# Nanobody variants against a cellobiose-specific PTS IIA component

The target was the cellobiose-specific IIA component of a phosphotransferase system (PTS) from the Terrabacteria group.

Target sequence: MEEEKSPMTGMTQEEKDEYVMGKAMDIIMGSGDARLHASKAMDHIAKGELDEAKAELKEADKLQAEAHNVQTEMIQGDIRGGDEKMGYYVLFAHAQDTLMTIQVEINMTKSMLKIAKNYEKRLADLEAKVQG

Starting nanobody (VHH) sequence: DVQLVESGGGLVQPGGSLRLSCAASGFTSNTKLLSWFRQAPGKEREFIGAISISDGKTYYAVSEKGRFTISRDNSKNTLYLQMNSLRPEDTAVYYCAALVEPEGLFGFGLNLYWGQGTLVTVSS

Folding the sequences together gives this model.
Amino acid sequence: MEEEKSPMTGMTQEEKDEYVMGKAMDIIMGSGDARLHASKAMDHIAKGELDEAKAELKEADKLQAEAHNVQTEMIQGDIRGGDEKMGYYVLFAHAQDTLMTIQVEINMTKSMLKIAKNYEKRLADLEAKVQG
Amino acid sequence: DVQLVESGGGLVQPGGSLRLSCAASGFTSNTKLLSWFRQAPGKEREFIGAISISDGKTYYAVSEKGRFTISRDNSKNTLYLQMNSLRPEDTAVYYCAALVEPEGLFGFGLNLYWGQGTLVTVSS
Repeated sequence: MEEEKSPMTGMTQEEKDEYVMGKAMDIIMGSGDARLHASKAMDHIAKGELDEAKAELKEADKLQAEAHNVQTEMIQGDIRGGDEKMGYYVLFAHAQDTLMTIQVEINMTKSMLKIAKNYEKRLADLEAKVQG
Repeated sequence: DVQLVESGGGLVQPGGSLRLSCAASGFTSNTKLLSWFRQAPGKEREFIGAISISDGKTYYAVSEKGRFTISRDNSKNTLYLQMNSLRPEDTAVYYCAALVEPEGLFGFGLNLYWGQGTLVTVSS
């Protein structure tokens, strides 16, 4: 026997609650995974391993975009209305806050990488002049 | 500091049952949900279900409802996952996770704190 797994069409209120809860958890998990890569990127920056940091940030962007797509699909369904209207769920609101907060963390880490690259170049230029 | 330790994984035949435990400690008032996830080889980690600390209400991924049951022993801060009618596709590392609201300036967004996982293998 196959369970209903589709969008919210035809769901009871209990099924809608569980569907929205699951999507909120997907967002939190995906953004959390992105945060892990951003944190690794920051560790690399601290060690001067700037190519490694860039690679970690690329993975963070991919995971964050996937989590953001989940949020976008839920919002678009809610705007369409009818059976796709989810209403207000505190956990989903917090999942959105989490997504946005982690986006700021990723953006700040990218800025730190740019700063680190600039100073590394300036140090390399200075070192060349001292040897020269 | 929230700490989570899963146990109870192992090898089980298709159609069998298994009960996983998660010993949890270090909870604060900001700990909101205890949850189970799993990750099959080569796949992304997926949500199984959760239980609310405040009222004990349970939530499941719709596809897993009916075969899996989440419960909690409030006196011991132990989360359980009862898995019935197991199938080879249930083979995965099973993770306990705590959903926590952040505290302080540098605690951003909701956090999931993870255990190390316990392996469940379903094979004839």

Residues are numbered sequentially along each chain, not by an antibody scheme. All structures and changes in binding described here were predicted by computer, and none was measured experimentally.

The site lay mainly on target helices. In the starting design, binder framework residues F37, R45, F47 and W114 covered a methionine-rich strip formed by target M21, G22, M25 and M29, while binder K65 made salt bridges with target E14 and E18. CDR3 rested on target I28 and M29 and extended to R35, H94, T98 and T101.

## CDR1 beside the methionine strip

The first variant carried L33V in CDR1, and its predicted effect relative to the starting design was negative. Binder L33 had only grazed target M21, M25 and L91. With valine, the complex could not be modelled reliably, so there were no new contacts to compare. The shorter, beta-branched side chain may have filled this hydrophobic edge less well.

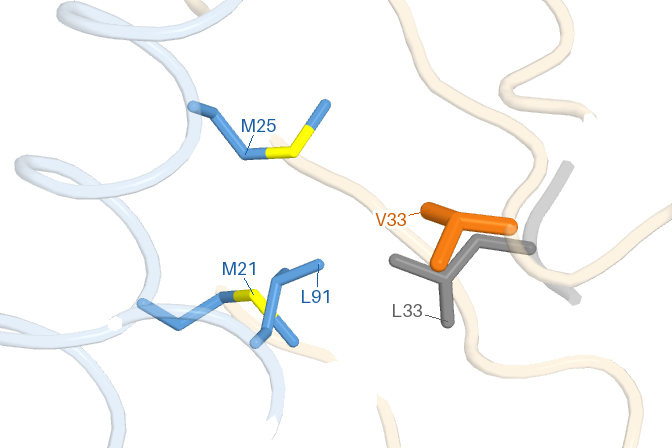
Binder edit L33V near target M21, M25 and L91, with the old side chain in gray, the new one in orange and target residues in blue. Dashes in these pictures mark polar contacts in a single prediction; the text counts only contacts that most of the models share.

S35E, also in CDR1, had a negative predicted effect, and the starting design was kept. The small binder serine had sat at the fringe of target M25, whereas the glutamate variant had no dependable placement. A plausible cause was the cost of putting a larger, charged group beside a nonpolar surface.

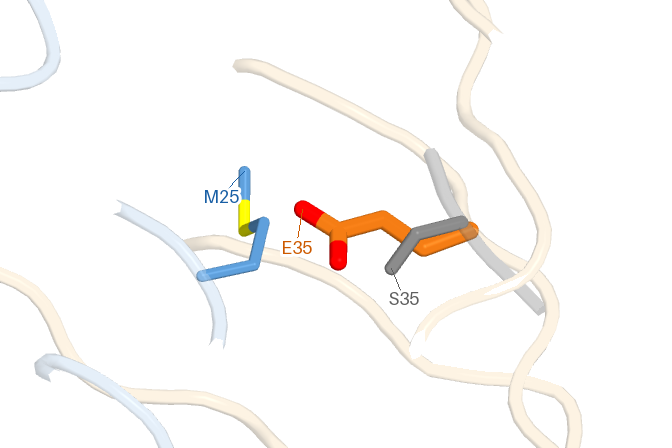
Binder edit S35E beside target M25.

## CDR3 and CDR2 along the target helices

For L110V in CDR3, the predicted effect was neutral. Like leucine, valine lay against target I28 and H94 and kept the backbone hydrogen bond to target T98. Around it, binder L99 moved from target I28 to M25, binder E101 gained packing and a hydrogen bond with target H94, and binder F108 lost its contacts with target R35 and T101. These changes may have offset one another, and the edit was not carried forward.

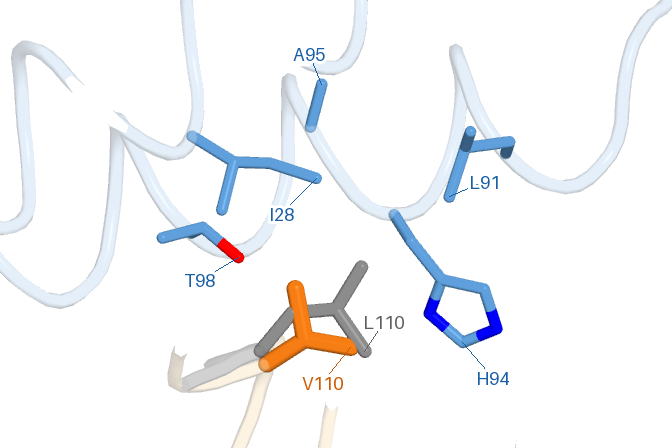
Binder edit L110V among target I28, L91, H94, A95 and T98.

The CDR2 edit Y59R was also predicted to be neutral. Binder Y59 had rested on target M21, and arginine kept that contact while reaching target E18. Despite their opposite charges, the arginine and glutamate packed together without a salt bridge. The starting design remained the best design so far.

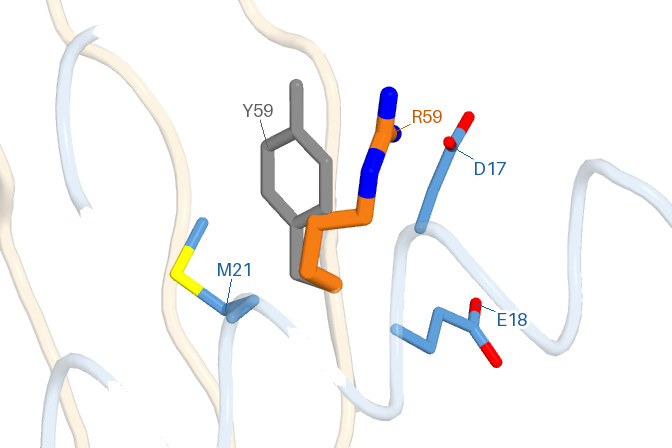
Binder edit Y59R with target D17, E18 and M21.

P102E in CDR3 gave a positive predicted effect, and this variant became the best design so far. Neither proline nor glutamate made a lasting contact with the target, but neighboring contacts changed. Binder E101 gained a hydrogen bond to target H94, and binder F106 settled against target T101 and V104. Binder F108 gave up its packing on target T101 and its backbone hydrogen bond to target R35. Proline restricts the backbone, so its removal may have let the loop sit more favorably.

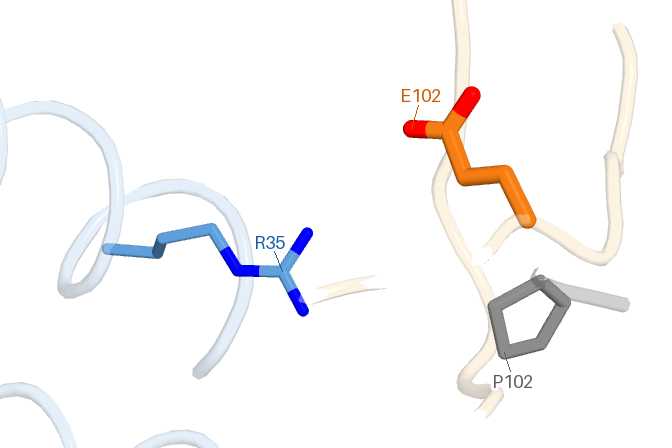
Binder edit P102E, shown with target R35.

With P102E retained, the next variant added L110Q, whose predicted effect was strongly negative. Binder L110 had fitted against target I28 and H94 with a backbone hydrogen bond to target T98, and glutamine left no trustworthy model of the complex. Since valine had been tolerated earlier, the likely problem was a polar amide in a place suited to hydrocarbon.

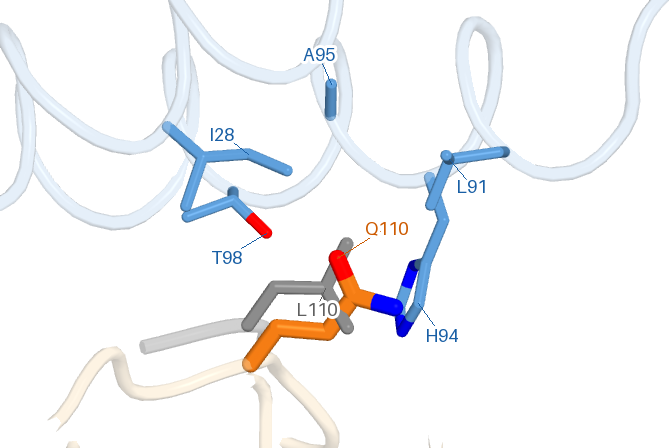
Binder edit L110Q, laid onto the earlier design's pose, with target I28, L91, H94, A95 and T98.

At the same position, L110F produced a negative predicted effect. The placement of this variant was uncertain too, so the fate of the leucine's contacts could not be followed. Hydrophobicity alone seemed insufficient: the space by target I28 and H94 appeared to accept a compact aliphatic group more readily than a rigid ring. Leucine stayed.

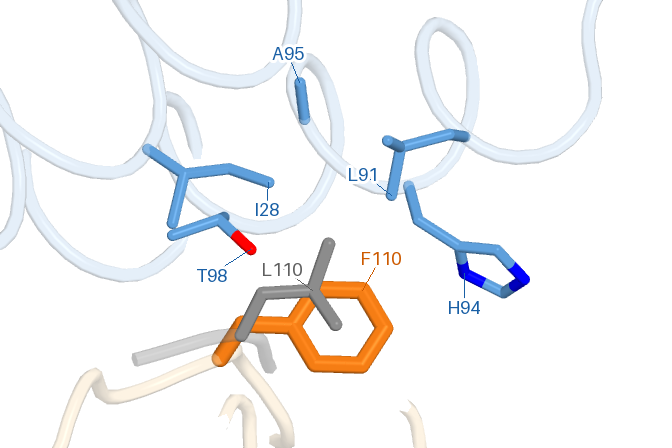
Binder edit L110F surrounded by target I28, L91, H94, A95 and T98.

Near the start of CDR3, L99I was negative in its predicted effect and was set aside. Leucine had leaned on target I28, whereas isoleucine met target M25. Binder L33 gained contact with target L91, and binder E44 no longer sat near the like-charged target E66. However, the hydrogen bond from binder E101 to target H94 was lost, as was the backbone hydrogen bond from binder Y60 to target E18. Moving the side-chain branch closer to the backbone may have shifted how the whole nanobody sat.

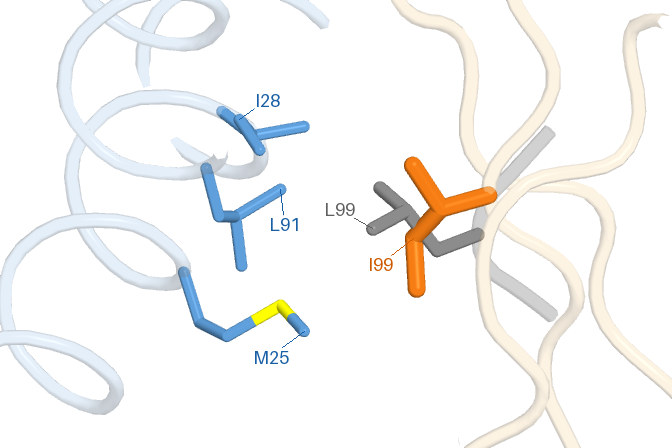
Binder edit L99I with target M25, I28 and L91.

Back in CDR2, Y59W had a neutral predicted effect. In the best design so far, binder Y59 touched both target E18 and M21, and tryptophan did the same. Binder F47 lost contact with target M21, and binder Y60 lost its backbone hydrogen bond to target E18. The larger ring found no new partner and was not adopted.

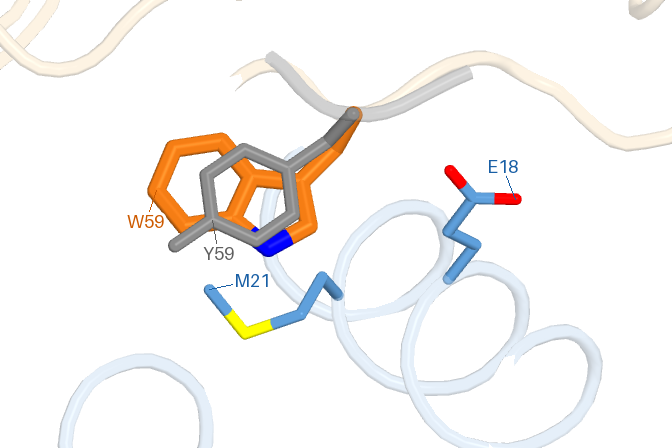
Binder edit Y59W next to target E18 and M21.

## CDR3 around target R35 and T101

The predicted effect of G109Y was positive, and it joined P102E in the best design so far. Binder G109 had only skimmed target H94 and T98. Tyrosine lay against target R35, T98 and T101 and formed a hydrogen bond with R35. Nearby, binder F108 gained a backbone hydrogen bond to target T101, while binder F106 stopped packing on that residue. The ring probably covered surface that glycine had left open, and aromatic rings generally pack well against arginine and the methyl group of threonine.

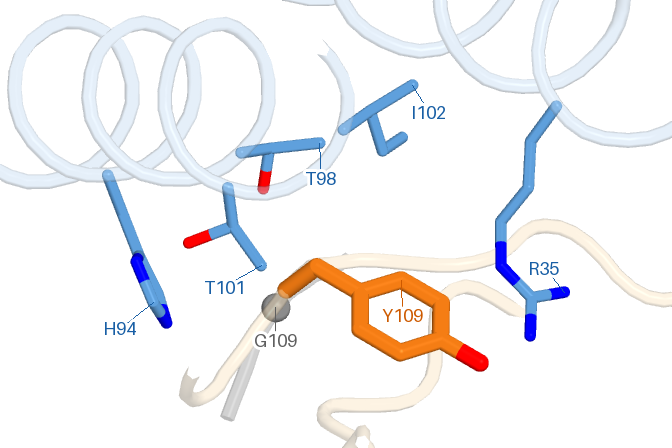
Binder edit G109Y with target R35, H94, T98, T101 and I102.

G107A, two positions earlier in the loop, had a negative predicted effect and was dropped. Glycine and alanine both made only marginal contact with target T101. Yet binder F108 lost its backbone hydrogen bond to that threonine, and binder K65 lost its salt bridge with target E18. The edited residue's own contacts did not explain the result, although the loop may have needed a backbone shape that glycine adopts more easily.

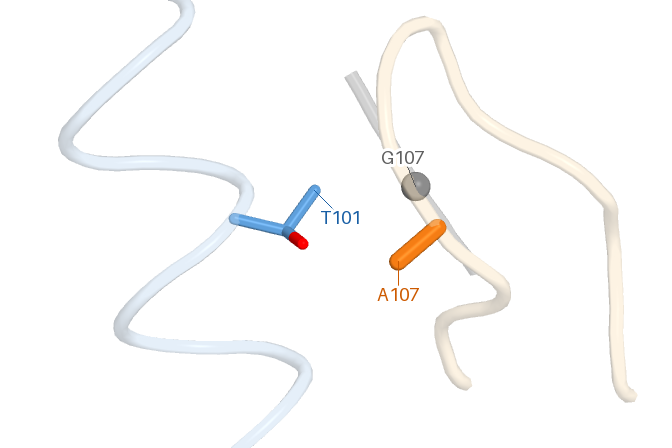
Binder edit G107A near target T101.

## Aromatic side chains across the interface

Y59F in CDR2 brought a positive predicted effect and was carried forward with P102E and G109Y. Just before this edit, binder Y59 packed only against target M21. Phenylalanine spanned target E18, M21 and M25, although binder F47 lost contact with M21. Arginine and tryptophan had also reached target E18 in earlier designs without benefit, so contact with M25 was the more likely source of the gain. Without its hydroxyl, the ring may have sat more comfortably among the methionines.

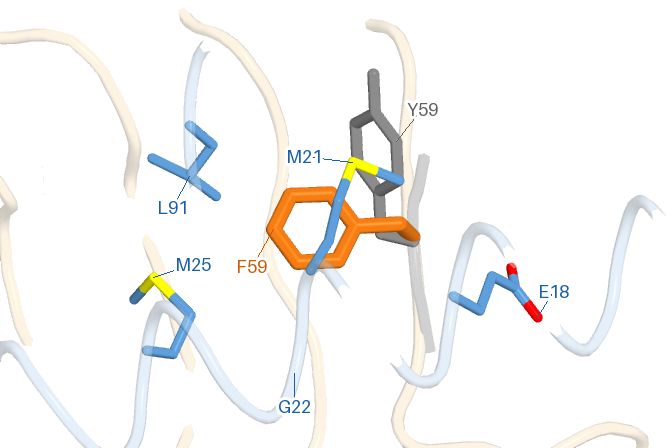
Binder edit Y59F with target E18, M21, G22, M25 and L91.

The same substitution in CDR3, Y109F, came out neutral in the prediction. Phenylalanine preserved the packing against target R35, T98 and T101 but lacked the hydrogen bond to R35. This suggested that the ring supplied most of the benefit at binder position 109 and the hydroxyl added little. Tyrosine was retained.

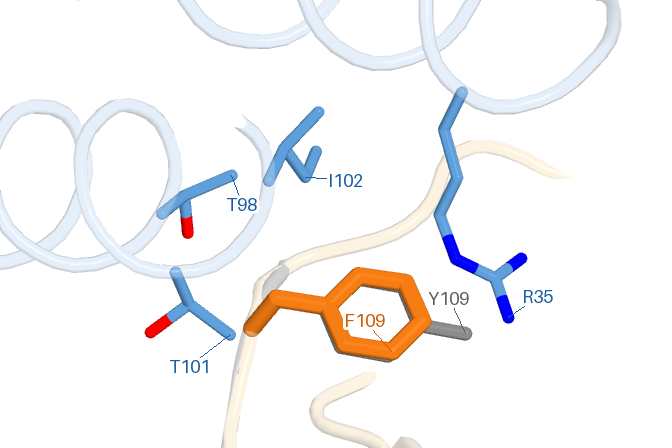
Binder edit Y109F with target R35, T98, T101 and I102.

For S35F in CDR1, the predicted effect was strongly negative. Phenylalanine pressed against target M25, which serine had scarcely reached, and the framework contacts rearranged. Binder F37 lost target M29, binder F47 moved from target G22 to E18 and M21, and binder V62 met target E14. Binder E44 also moved away from target E66. The bulky ring may have wedged the framework out of its preferred position. Together with S35E, this argued for the small serine, which stayed.

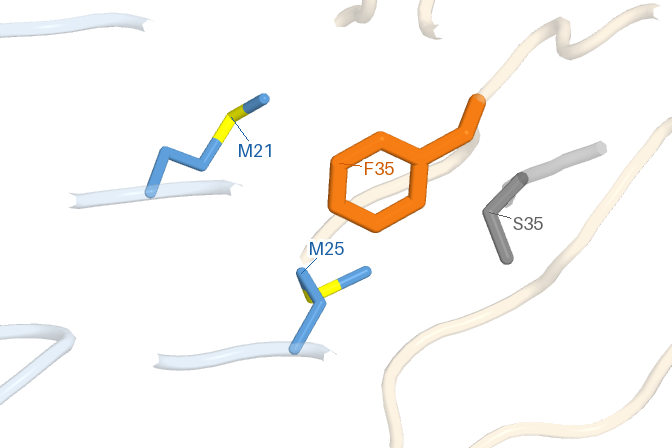
Binder edit S35F beside target M21 and M25.

F106N in CDR3 led to a negative predicted effect and was not kept. Binder F106 had covered target V104, E105 and M108. Asparagine kept V104 and both packed against and hydrogen-bonded to target T101, but it no longer reached E105 or M108. Binder F108 also lost its backbone hydrogen bond to target T101. The new polar contact apparently did not make up for that bond and the ring's broad coverage.

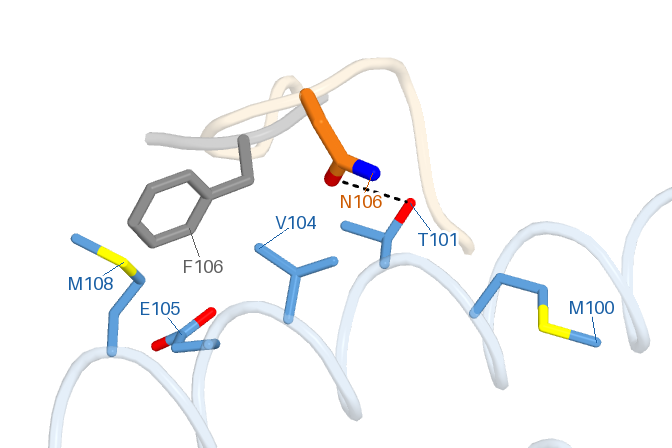
Binder edit F106N with target M100, T101, V104, E105 and M108.

## The whole interface

The best design overall combined P102E, G109Y and Y59F. Their joint predicted effect relative to the start was strongly positive, although confidence in the modelled interface was only moderate.

Final nanobody sequence: DVQLVESGGGLVQPGGSLRLSCAASGFTSNTKLLSWFRQAPGKEREFIGAISISDGKTFYAVSEKGRFTISRDNSKNTLYLQMNSLRPEDTAVYYCAALVEEEGLFGFYLNLYWGQGTLVTVSS

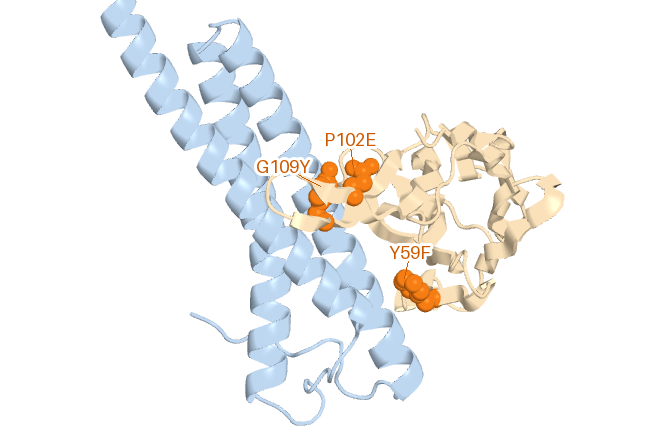
The whole final complex, with the target in pale blue, the binder in pale orange and the side chains changed by Y59F, P102E and G109Y as orange spheres.

The predictions favored a binder that covered target M21, M25, I28 and M29 with nonpolar side chains. Binder F37, F47, L99, L110, L112 and W114 supplied much of that surface, and phenylalanine was the best residue tried at position 59. At one edge, binder K65 paired with the acidic target E14 and E18. At the other, the models favored aromatic rings in CDR3: phenylalanine at 106 over target V104, E105 and M108, and tyrosine or phenylalanine at 109 against target R35, T98 and T101.

Elsewhere in the binder, the predictions favored leucine or valine at 110, leucine at 33 and 99, and a small serine at 35. They also preferred glutamate to proline at 102 and glycine to alanine at 107, probably for reasons of loop shape. They argued against bulky or charged residues at 35, glutamine or phenylalanine at 110, beta-branched replacements at 33 and 99, and a short polar side chain at 106.